# Side-chain mutations in a minibinder against a bacterial zinc-binding protein

The target is a bacterial zinc-binding protein, or possibly one domain of it.

Target sequence: MANTTPLVYSCSGCSDIAQITNHVAIALDRTGDAEMSCITGVGGNVPGLVKVAKSGRPLIVLDGCPMACCKSCLQERDLEPDVYVRFDELGFKKNKGKDFIPEEADRAVEIVKDIIAKSNLDVS

Starting binder, 66 residues: SQPAEYAMRFLIEALEYIEKKQPRKARTKLALAEYNVELIEDPKERRMFEEMIKIVEKKLEALEAN

Predicted complex (target, then binder):
Amino acid sequence: MANTTPLVYSCSGCSDIAQITNHVAIALDRTGDAEMSCITGVGGNVPGLVKVAKSGRPLIVLDGCPMACCKSCLQERDLEPDVYVRFDELGFKKNKGKDFIPEEADRAVEIVKDIIAKSNLDVS
Amino acid sequence: SQPAEYAMRFLIEALEYIEKKQPRKARTKLALAEYNVELIEDPKERRMFEEMIKIVEKKLEALEAN
């Protein structure tokens, strides 16, 4: 019996764009569009969190920059994203040492919701 | 422009996934391309990419109909 709700993982970095990925993941969880899970547990090989990541549920992975840390953590556990979004490829700019702008973060939520809808994850 | 460069790369990736018979991954790439097209400032360039998106969309629809 499979839970089909997608899992979402966000970048744990300190930059404003990384914080936007976290904002999006939380928003998806609160609306029921996805269930947010802990990327640090996947990266740290925490058994319960790795088990959740390997459950067969669709994986939504949100990175902020080319370093792709969130995706890399999952790949170390032999997992690939079903939906992968790198925010620097969508016009979001890294502003070192600054907080994200709430309006920009809210727009990011809408963009990712649209991408998920268009990706038709329910057809597995 | 950078949005145009990303739009082109995503369209090429979508076509690659279509060739591989992976329509769901192609749809993700097409969506990313669409978003970058919206960021293109030059209207002529934007319309060119909008037409390219329509072509890729038709190929994807054909693949999904099987």
């Amino acid at each position: 019996m499979a839970n089909t709700t997608p899992l979402v993982y966000s970048c744990s970095g300190c930059s404003d764009i990384a914080q936007i990925t976290n904002h999006v993941a939380i928003a998806l969880d609160r609306t029921g569009d996805a269930e947010m899970s802990c990327i640090t547990g996947v990266g740290g090989n925490v058994p319960g969190l790795v088990k959740v990541a390997k459950s067969g549920r669709p994986l939504i992975v949100l990175d902020g920059c080319p370093m792709a840390c969130c995706k890399s953590c999952l790949q170390e556990r032999d997992l690939e994203p079903d939906v992968y979004v790198r925010f620097d490829e969508l016009g979001f700019k890294k502003n070192k040492g600054k907080d994200f702008i709430p309006e920009e973060a809210d727009r990011a939520v809408e963009i990712v919701k649209d991408i998920i809808a268009k990706s038709n994850l329910d057809v597995s | 422009s950078q949005p145009a460069e990303y739009a082109m790369r995503f369209l090429i990736e979508a076509l690659e996934y279509i060739e591989k018979k992976q329509p769901r991954k192609a749809r993700t790439k097409l969506a990313l391309a669409e978003y970058n097209v919206e960021l293109i400032e030059d209207p002529k360039e934007r319309r060119m990419f909008e037409e390219m998106i329509k072509i890729v969309e038709k190929k994807l629809e054909a693949l999904e109909a099987n």

The target site combines a hydrophobic patch (Val85, Leu90, Ile111, Ile115) with charged residues (Glu89, Arg107, Lys118) and neighboring loops. The starting binder lays helix 2 across this site, while Tyr6 and Phe10 of helix 1 meet the target's Glu89. Throughout, residues numbered 80 or higher are the target's, and the rest are the binder's.

All structures and effects on binding are computed, not measured. Each variant is made from, and compared with, the best design so far, called the template.

## 1. L32W

Predicted binding affinity following L32W turns out much lower. Leu32, on helix 2, rests against the target's Leu90 and Ile115, whereas the tryptophan variant cannot be placed reliably. The rigid indole is probably too large for this space.

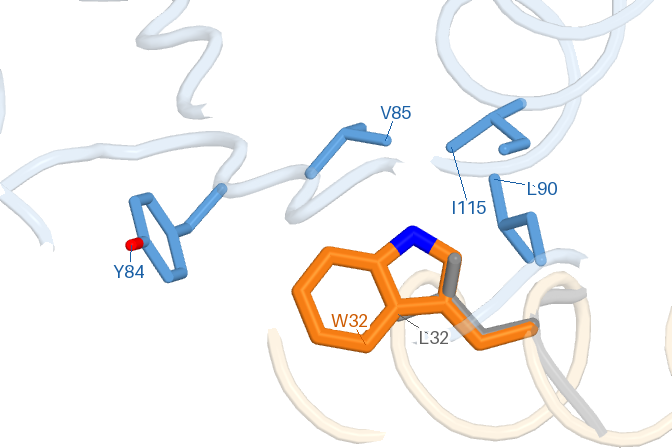
L32W overlaid on the template's pose, with the old side chain gray, the new one orange, and target residues Tyr84, Val85, Leu90 and Ile115 blue. The close-ups each come from a single predicted structure, whose polar contacts are dashed; the text counts only contacts that most of the models share.

## 2. Y6M

The mutation Y6M is predicted to destabilize binding. Methionine still lies against the target's Glu89, but may cover it less well than a flat ring does. Elsewhere, Lys25 loses its hydrogen bond to the Pro81 backbone.

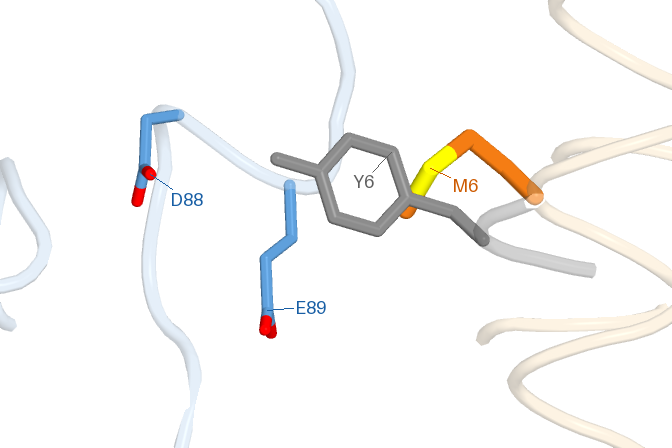
Y6M beside target residues Asp88 and Glu89.

## 3. Q2E and L32I

After Q2E and L32I, modelled affinity is reduced. Glu2, on helix 1, forms a salt bridge with the target's Lys93, where glutamine had no stable contact. Ile32 keeps Ile115 but loses Leu90, and the Lys25–Pro81 bond disappears. Poorer hydrophobic packing may outweigh the new ion pair, though the mutations are not separated.

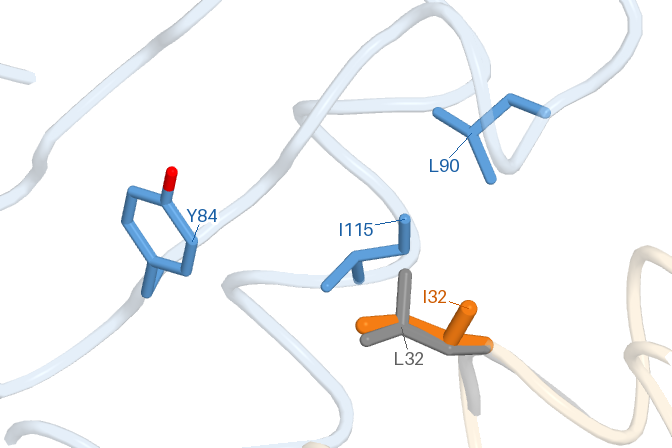
L32I with target residues Tyr84, Leu90 and Ile115.

## 4. F10L

The binder is altered by F10L, and its predicted grip loosens. Phe10 sits against the target's Glu89, which the smaller leucine only grazes, suggesting that the ring supplies useful reach. The Lys25–Pro81 bond is again lost.

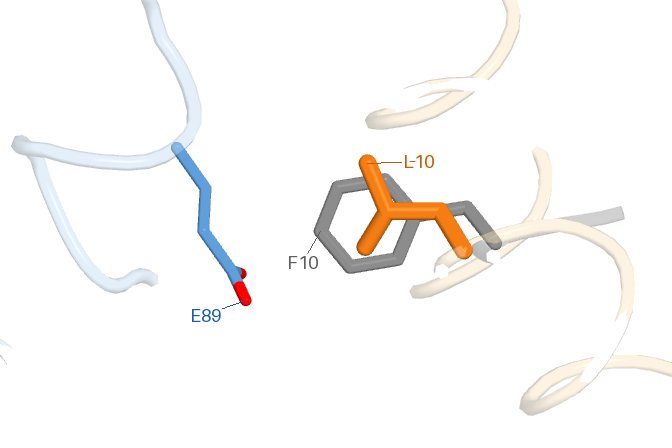
F10L beside target residue Glu89.

## 5. Y6F

Y6F amounts to a roughly neutral change for computed binding. Phenylalanine preserves the contact with the target's Glu89, so the ring appears to matter more than the hydroxyl. The starting design remains the template.

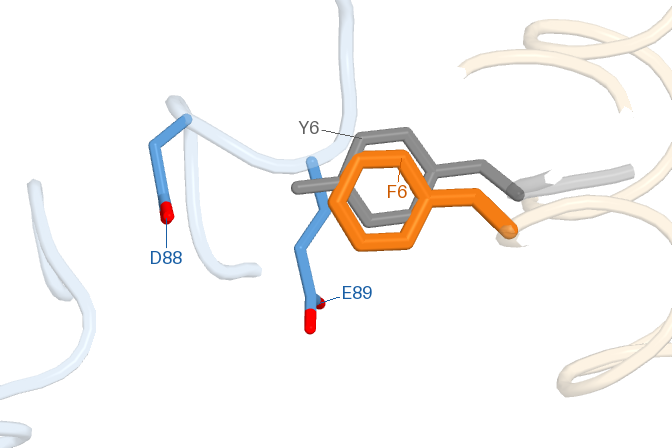
Y6F beside target residues Asp88 and Glu89.

## 6. R9K and R24I

Predicted affinity following R9K and R24I turns out much higher. On helix 1, Arg9 hardly reaches the target's Glu89, whereas Lys9 forms a salt bridge with it, despite approaching the like-charged Arg86. On helix 2, Ile24 trades arginine's contact with Asn120 for a hydrophobic one with Leu121. Either mutation could explain the gain, which comes despite loss of the Lys25–Pro81 bond. Both enter the template.

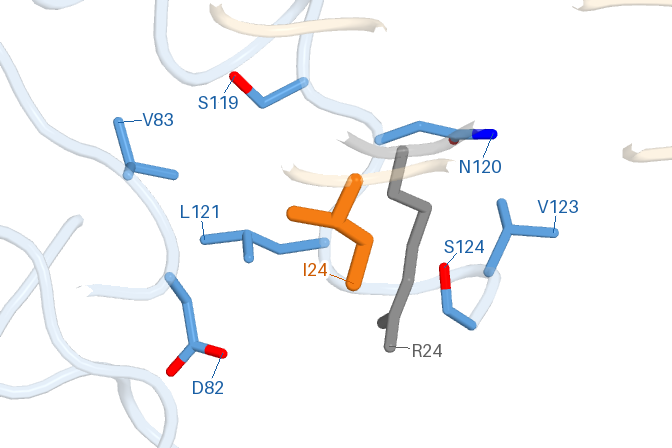
R24I near target residues Asp82, Val83, Ser119, Asn120 and Leu121.

## 7. F10V and K25R

Together, F10V and K25R are predicted to destabilize binding strongly. Val10 scarcely reaches the target's Glu89. Arg25 goes well beyond lysine's faint contacts, forming a salt bridge with Asp82 and hydrogen bonds to the Glu80 and Pro81 backbone, and Tyr6 gains Asp88. Given the F10L result, the missing ring is a plausible cause, but Arg25 may contribute.

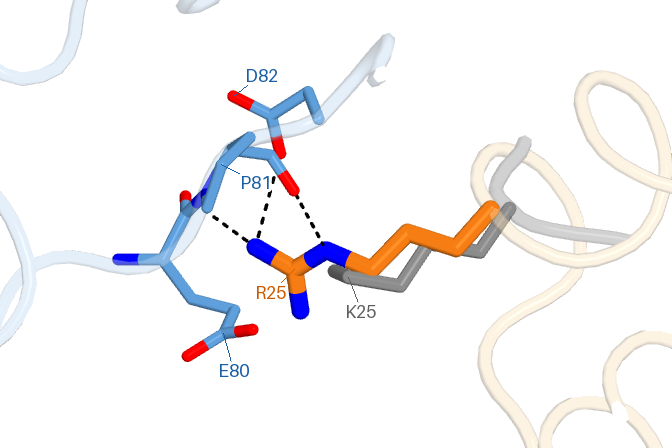
K25R beside target residues Glu80, Pro81 and Asp82.

## 8. L32F

After L32F, modelled affinity is sharply reduced. Leucine's fit against the target's Leu90 and Ile115 gives way to an uncertain binding arrangement. As with tryptophan, the space seems unable to accept an aromatic ring.

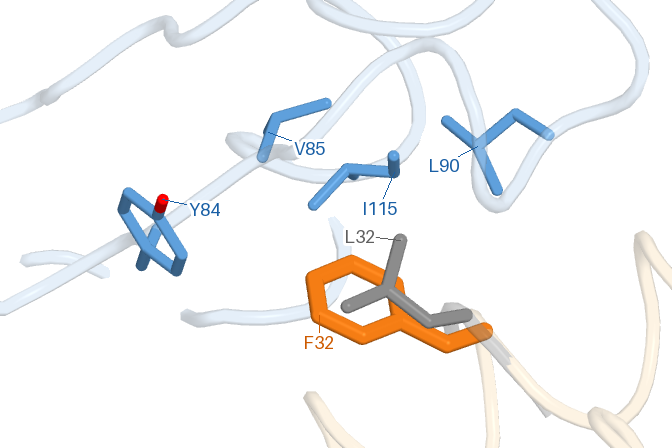
L32F with target residues Tyr84, Val85, Leu90 and Ile115.

## 9. N36R

The binder is altered by N36R, and its predicted grip tightens. Asn36, on helix 2, hydrogen-bonds to the backbone of the target's Glu89. Arginine keeps that bond, adds one to the Leu90 backbone and lies against Leu90, while Lys9 is no longer close to Arg86. A long hydrogen-bond donor seems well suited to the backbone carbonyls here. Arg36 is carried forward.

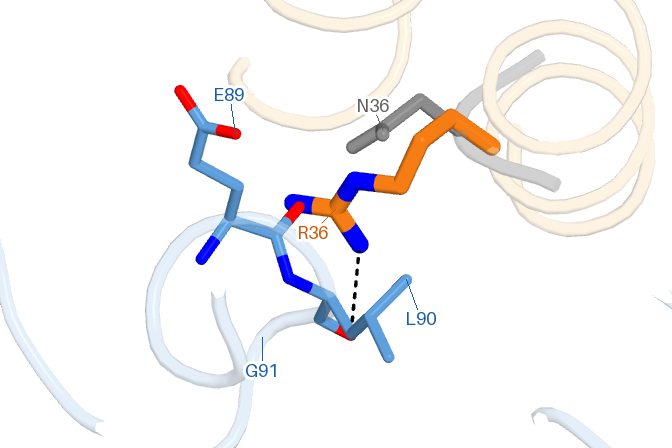
N36R beside target residues Glu89, Leu90 and Gly91.

## 10. I24R and E64I

I24R with E64I amounts to a downgrade in computed binding. Arg24 still touches the target's Leu121 and adds a salt bridge with Asp82, while Ile64, on helix 3, loses glutamate's marginal contact with Asn120. The contacts do not readily explain the decline, and either mutation may be responsible.

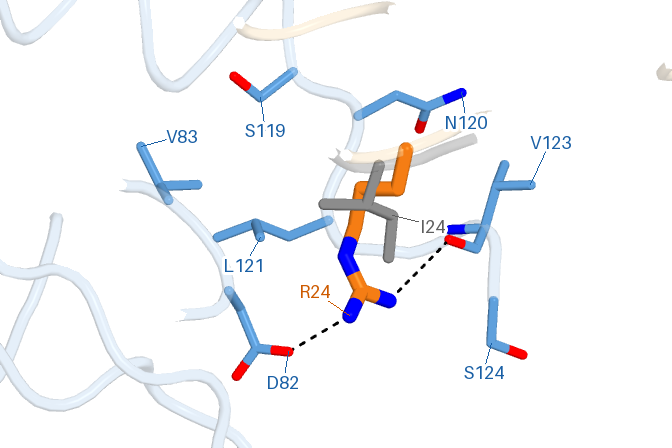
I24R near target residues Asp82, Asn120 and Leu121.

## 11. T28L and A31D

Predicted affinity following T28L and A31D turns out much lower, and the complex has no dependable structure. In the template, Thr28 touches the target's Val83 and hydrogen-bonds to Ser119, while Ala31 sits against Ile115 and Lys118. Leucine cannot make that bond, and aspartate would press a charge against Ile115, so either could disrupt helix 2's fit.

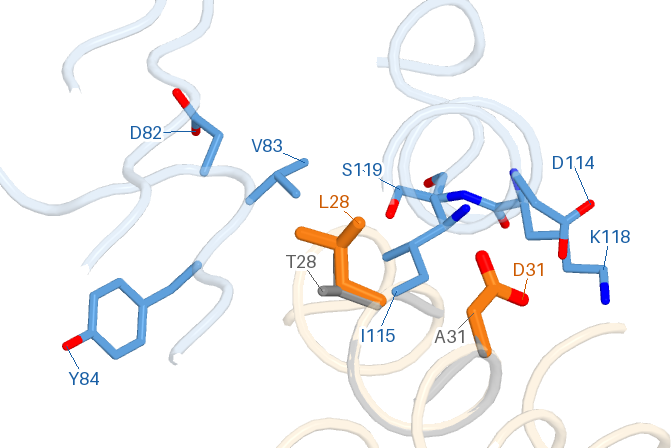
T28L and A31D overlaid on the template's pose, near target residues Val83, Ile115, Lys118 and Ser119.

## 12. L32M and L60I

Together, L32M and L60I are predicted to stabilize binding. Leu32 in this template contacts only the target's Ile115, whereas Met32 also reaches Val85 and Leu90. Position 60, on helix 3, has no stable target contact before or after, so the flexible methionine is the likelier cause, though it is not tested alone. The Lys25–Pro81 bond returns, Arg36 loses its bond to the Leu90 backbone, and Glu13 approaches the like-charged Glu89. Both mutations enter the template.

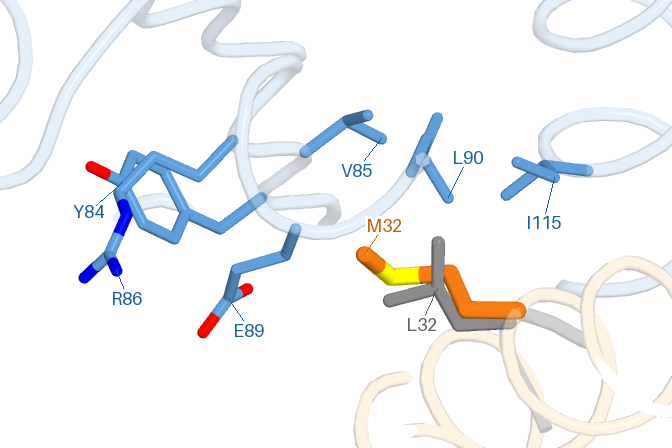
L32M with target residues Val85, Leu90 and Ile115.

## 13. I24N and R36F

After I24N and R36F, modelled affinity is greatly reduced, and the binder's placement is uncertain. Asparagine removes the hydrophobic partner of the target's Leu121, and phenylalanine cannot replace arginine's hydrogen bond to the Glu89 backbone. Either loss could matter.

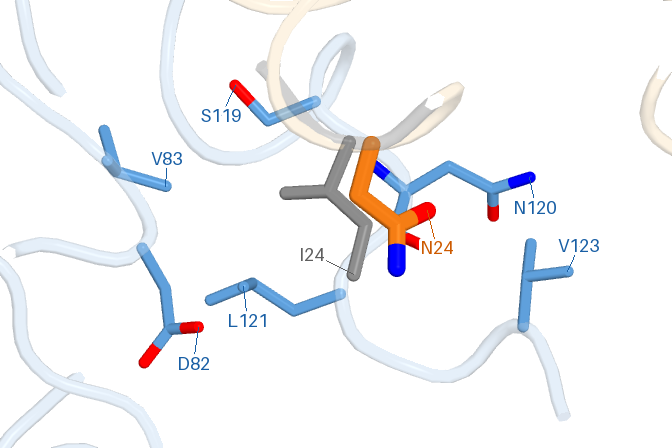
I24N overlaid on the template's pose, near target residues Asp82, Asn120 and Leu121.

## 14. I24F

The binder is altered by I24F, and its predicted grip loosens greatly. The ring leaves the target's Leu121 for the polar Asn120 and Asp122, and the Lys25–Pro81 bond is lost. Hydrophobicity alone seems insufficient here without a suitable shape.

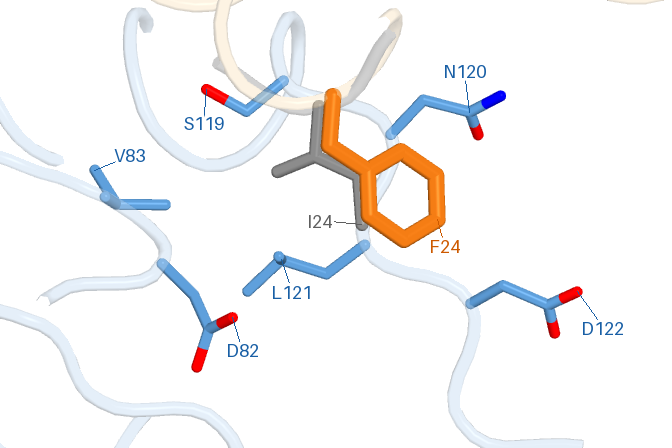
I24F near target residues Asn120, Leu121 and Asp122.

## 15. I24S and Y35D

I24S with Y35D amounts to a major downgrade in computed binding, leaving no reliable pose. In the template, Ile24 meets the target's Leu121, and Tyr35, on helix 2, covers Leu90 and Ile111 while hydrogen-bonding to Arg107. Small polar replacements probably leave both hydrophobic surfaces uncovered.

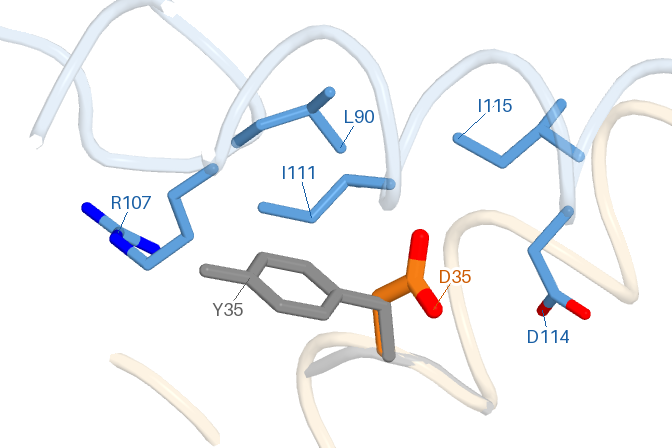
Y35D overlaid on the template's pose, near target residues Leu90, Arg107 and Ile111.

## 16. I24V and A31D

Predicted affinity following I24V and A31D turns out much lower, with the binding arrangement again in doubt. Valine shortens the side chain facing the target's Leu121, while aspartate crowds alanine's place against Ile115 and Lys118. A31D also appears in variant 11, making it the stronger suspect without isolating it.

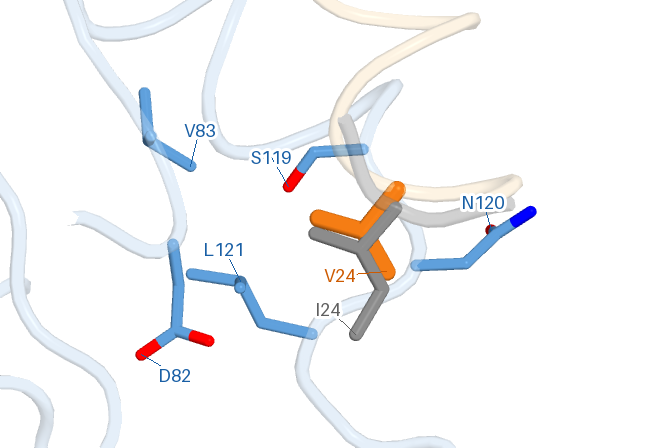
I24V near target residues Asp82, Asn120 and Leu121.

## 17. R36S

The mutation R36S is predicted to destabilize binding strongly. Serine only brushes the target's Glu89, giving up arginine's backbone hydrogen bond and its contact with Leu90. Met32 also loses Ile115, although Arg27 gains Lys118 and Thr28 gains Val83. Serine is probably too short to anchor this part of helix 2.

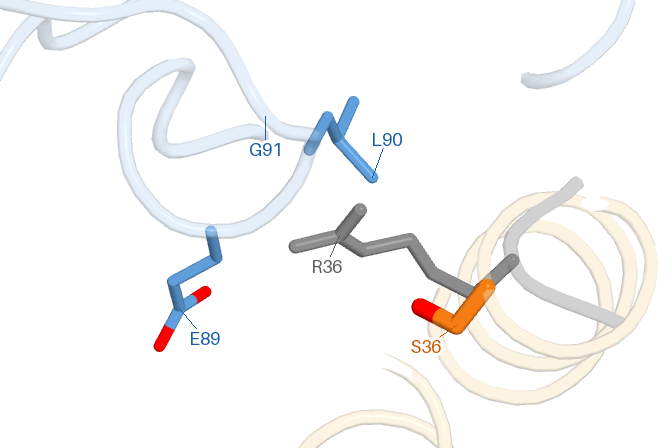
R36S beside target residues Glu89, Leu90 and Gly91.

## 18. Y6N and A31T

After Y6N and A31T, modelled affinity is sharply reduced. Asn6 largely loses the target's Glu89, while Thr31 retains alanine's partners, Ile115 and Lys118. Arg27 gains Lys118 and Thr28 gains Ile115, but Tyr35 loses Leu90 and its bond to Arg107, and Lys9 nears Arg86. The missing ring, a helix displaced by threonine, or both may be responsible.

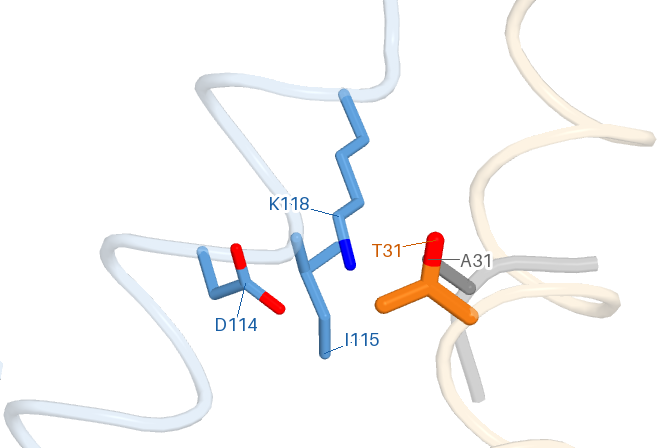
A31T beside target residues Asp114, Ile115 and Lys118.

## 19. I24Y and Y35W

The binder is altered by I24Y and Y35W, and its predicted grip loosens greatly. Tyr24 keeps the target's Leu121, touches Ser124 and hydrogen-bonds to Asp82. Trp35 keeps Ile111 but exchanges Leu90 and Arg107 for contact and a hydrogen bond with Asp114. Phe10 gains Leu90, and the Lys25–Pro81 bond is lost. The larger residues may fit poorly despite their new bonds, though their effects cannot be separated.

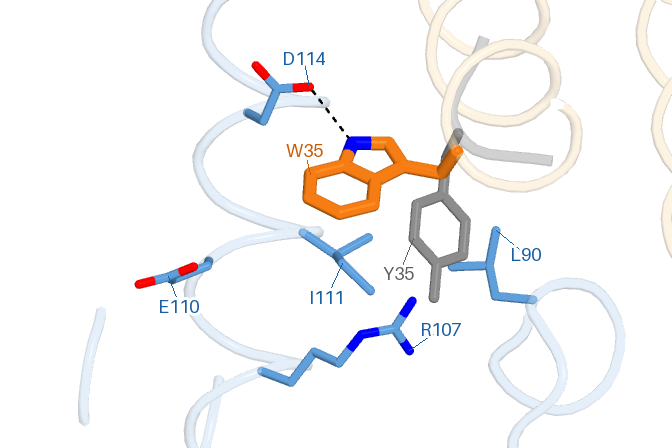
Y35W near target residues Leu90, Arg107, Ile111 and Asp114.

## Final design

The best design overall is variant 12, carrying R9K, R24I, L32M, N36R and L60I. It is predicted to bind far better than the starting design, and its interface is modelled with confidence.

Final sequence: SQPAEYAMKFLIEALEYIEKKQPIKARTKLAMAEYRVELIEDPKERRMFEEMIKIVEKKIEALEAN

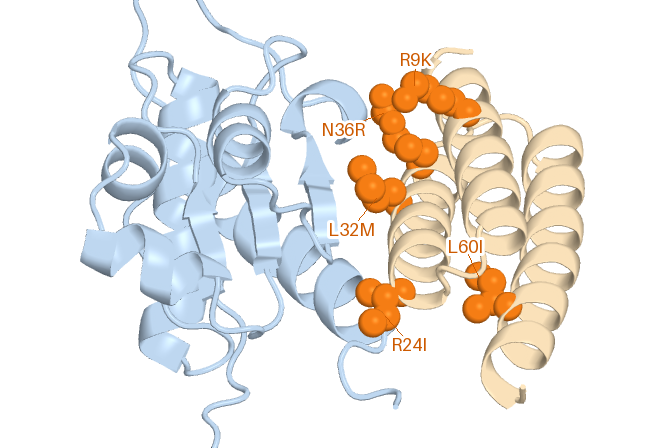
The final complex, with the target pale blue, the binder pale orange, and side chains that differ from the start as orange spheres.

## What the target wants from a binder

The predictions favor a closely fitted helix 2. Position 32 does best with a flexible, nonaromatic hydrophobic residue, methionine, against the target's Val85, Leu90 and Ile115. Position 24 favors isoleucine against Leu121, and position 36 a long donor, arginine, reaching the Glu89 backbone. Thr28 at Ser119, the small Ala31 at Ile115, and Tyr35 across Leu90, Ile111 and Arg107 appear worth keeping, although they are only changed in pairs with other mutations. On helix 1, the predictions favor aromatic rings at positions 6 and 10 against Glu89, with Lys9 as a plausible charge partner.

They disfavor aromatic residues at 24 and 32, a short side chain at 36 and, probably, aspartate at 31. Extra salt bridges and hydrogen bonds around the edge of the site do not ensure better predicted binding, and are best added only where the existing packing is preserved.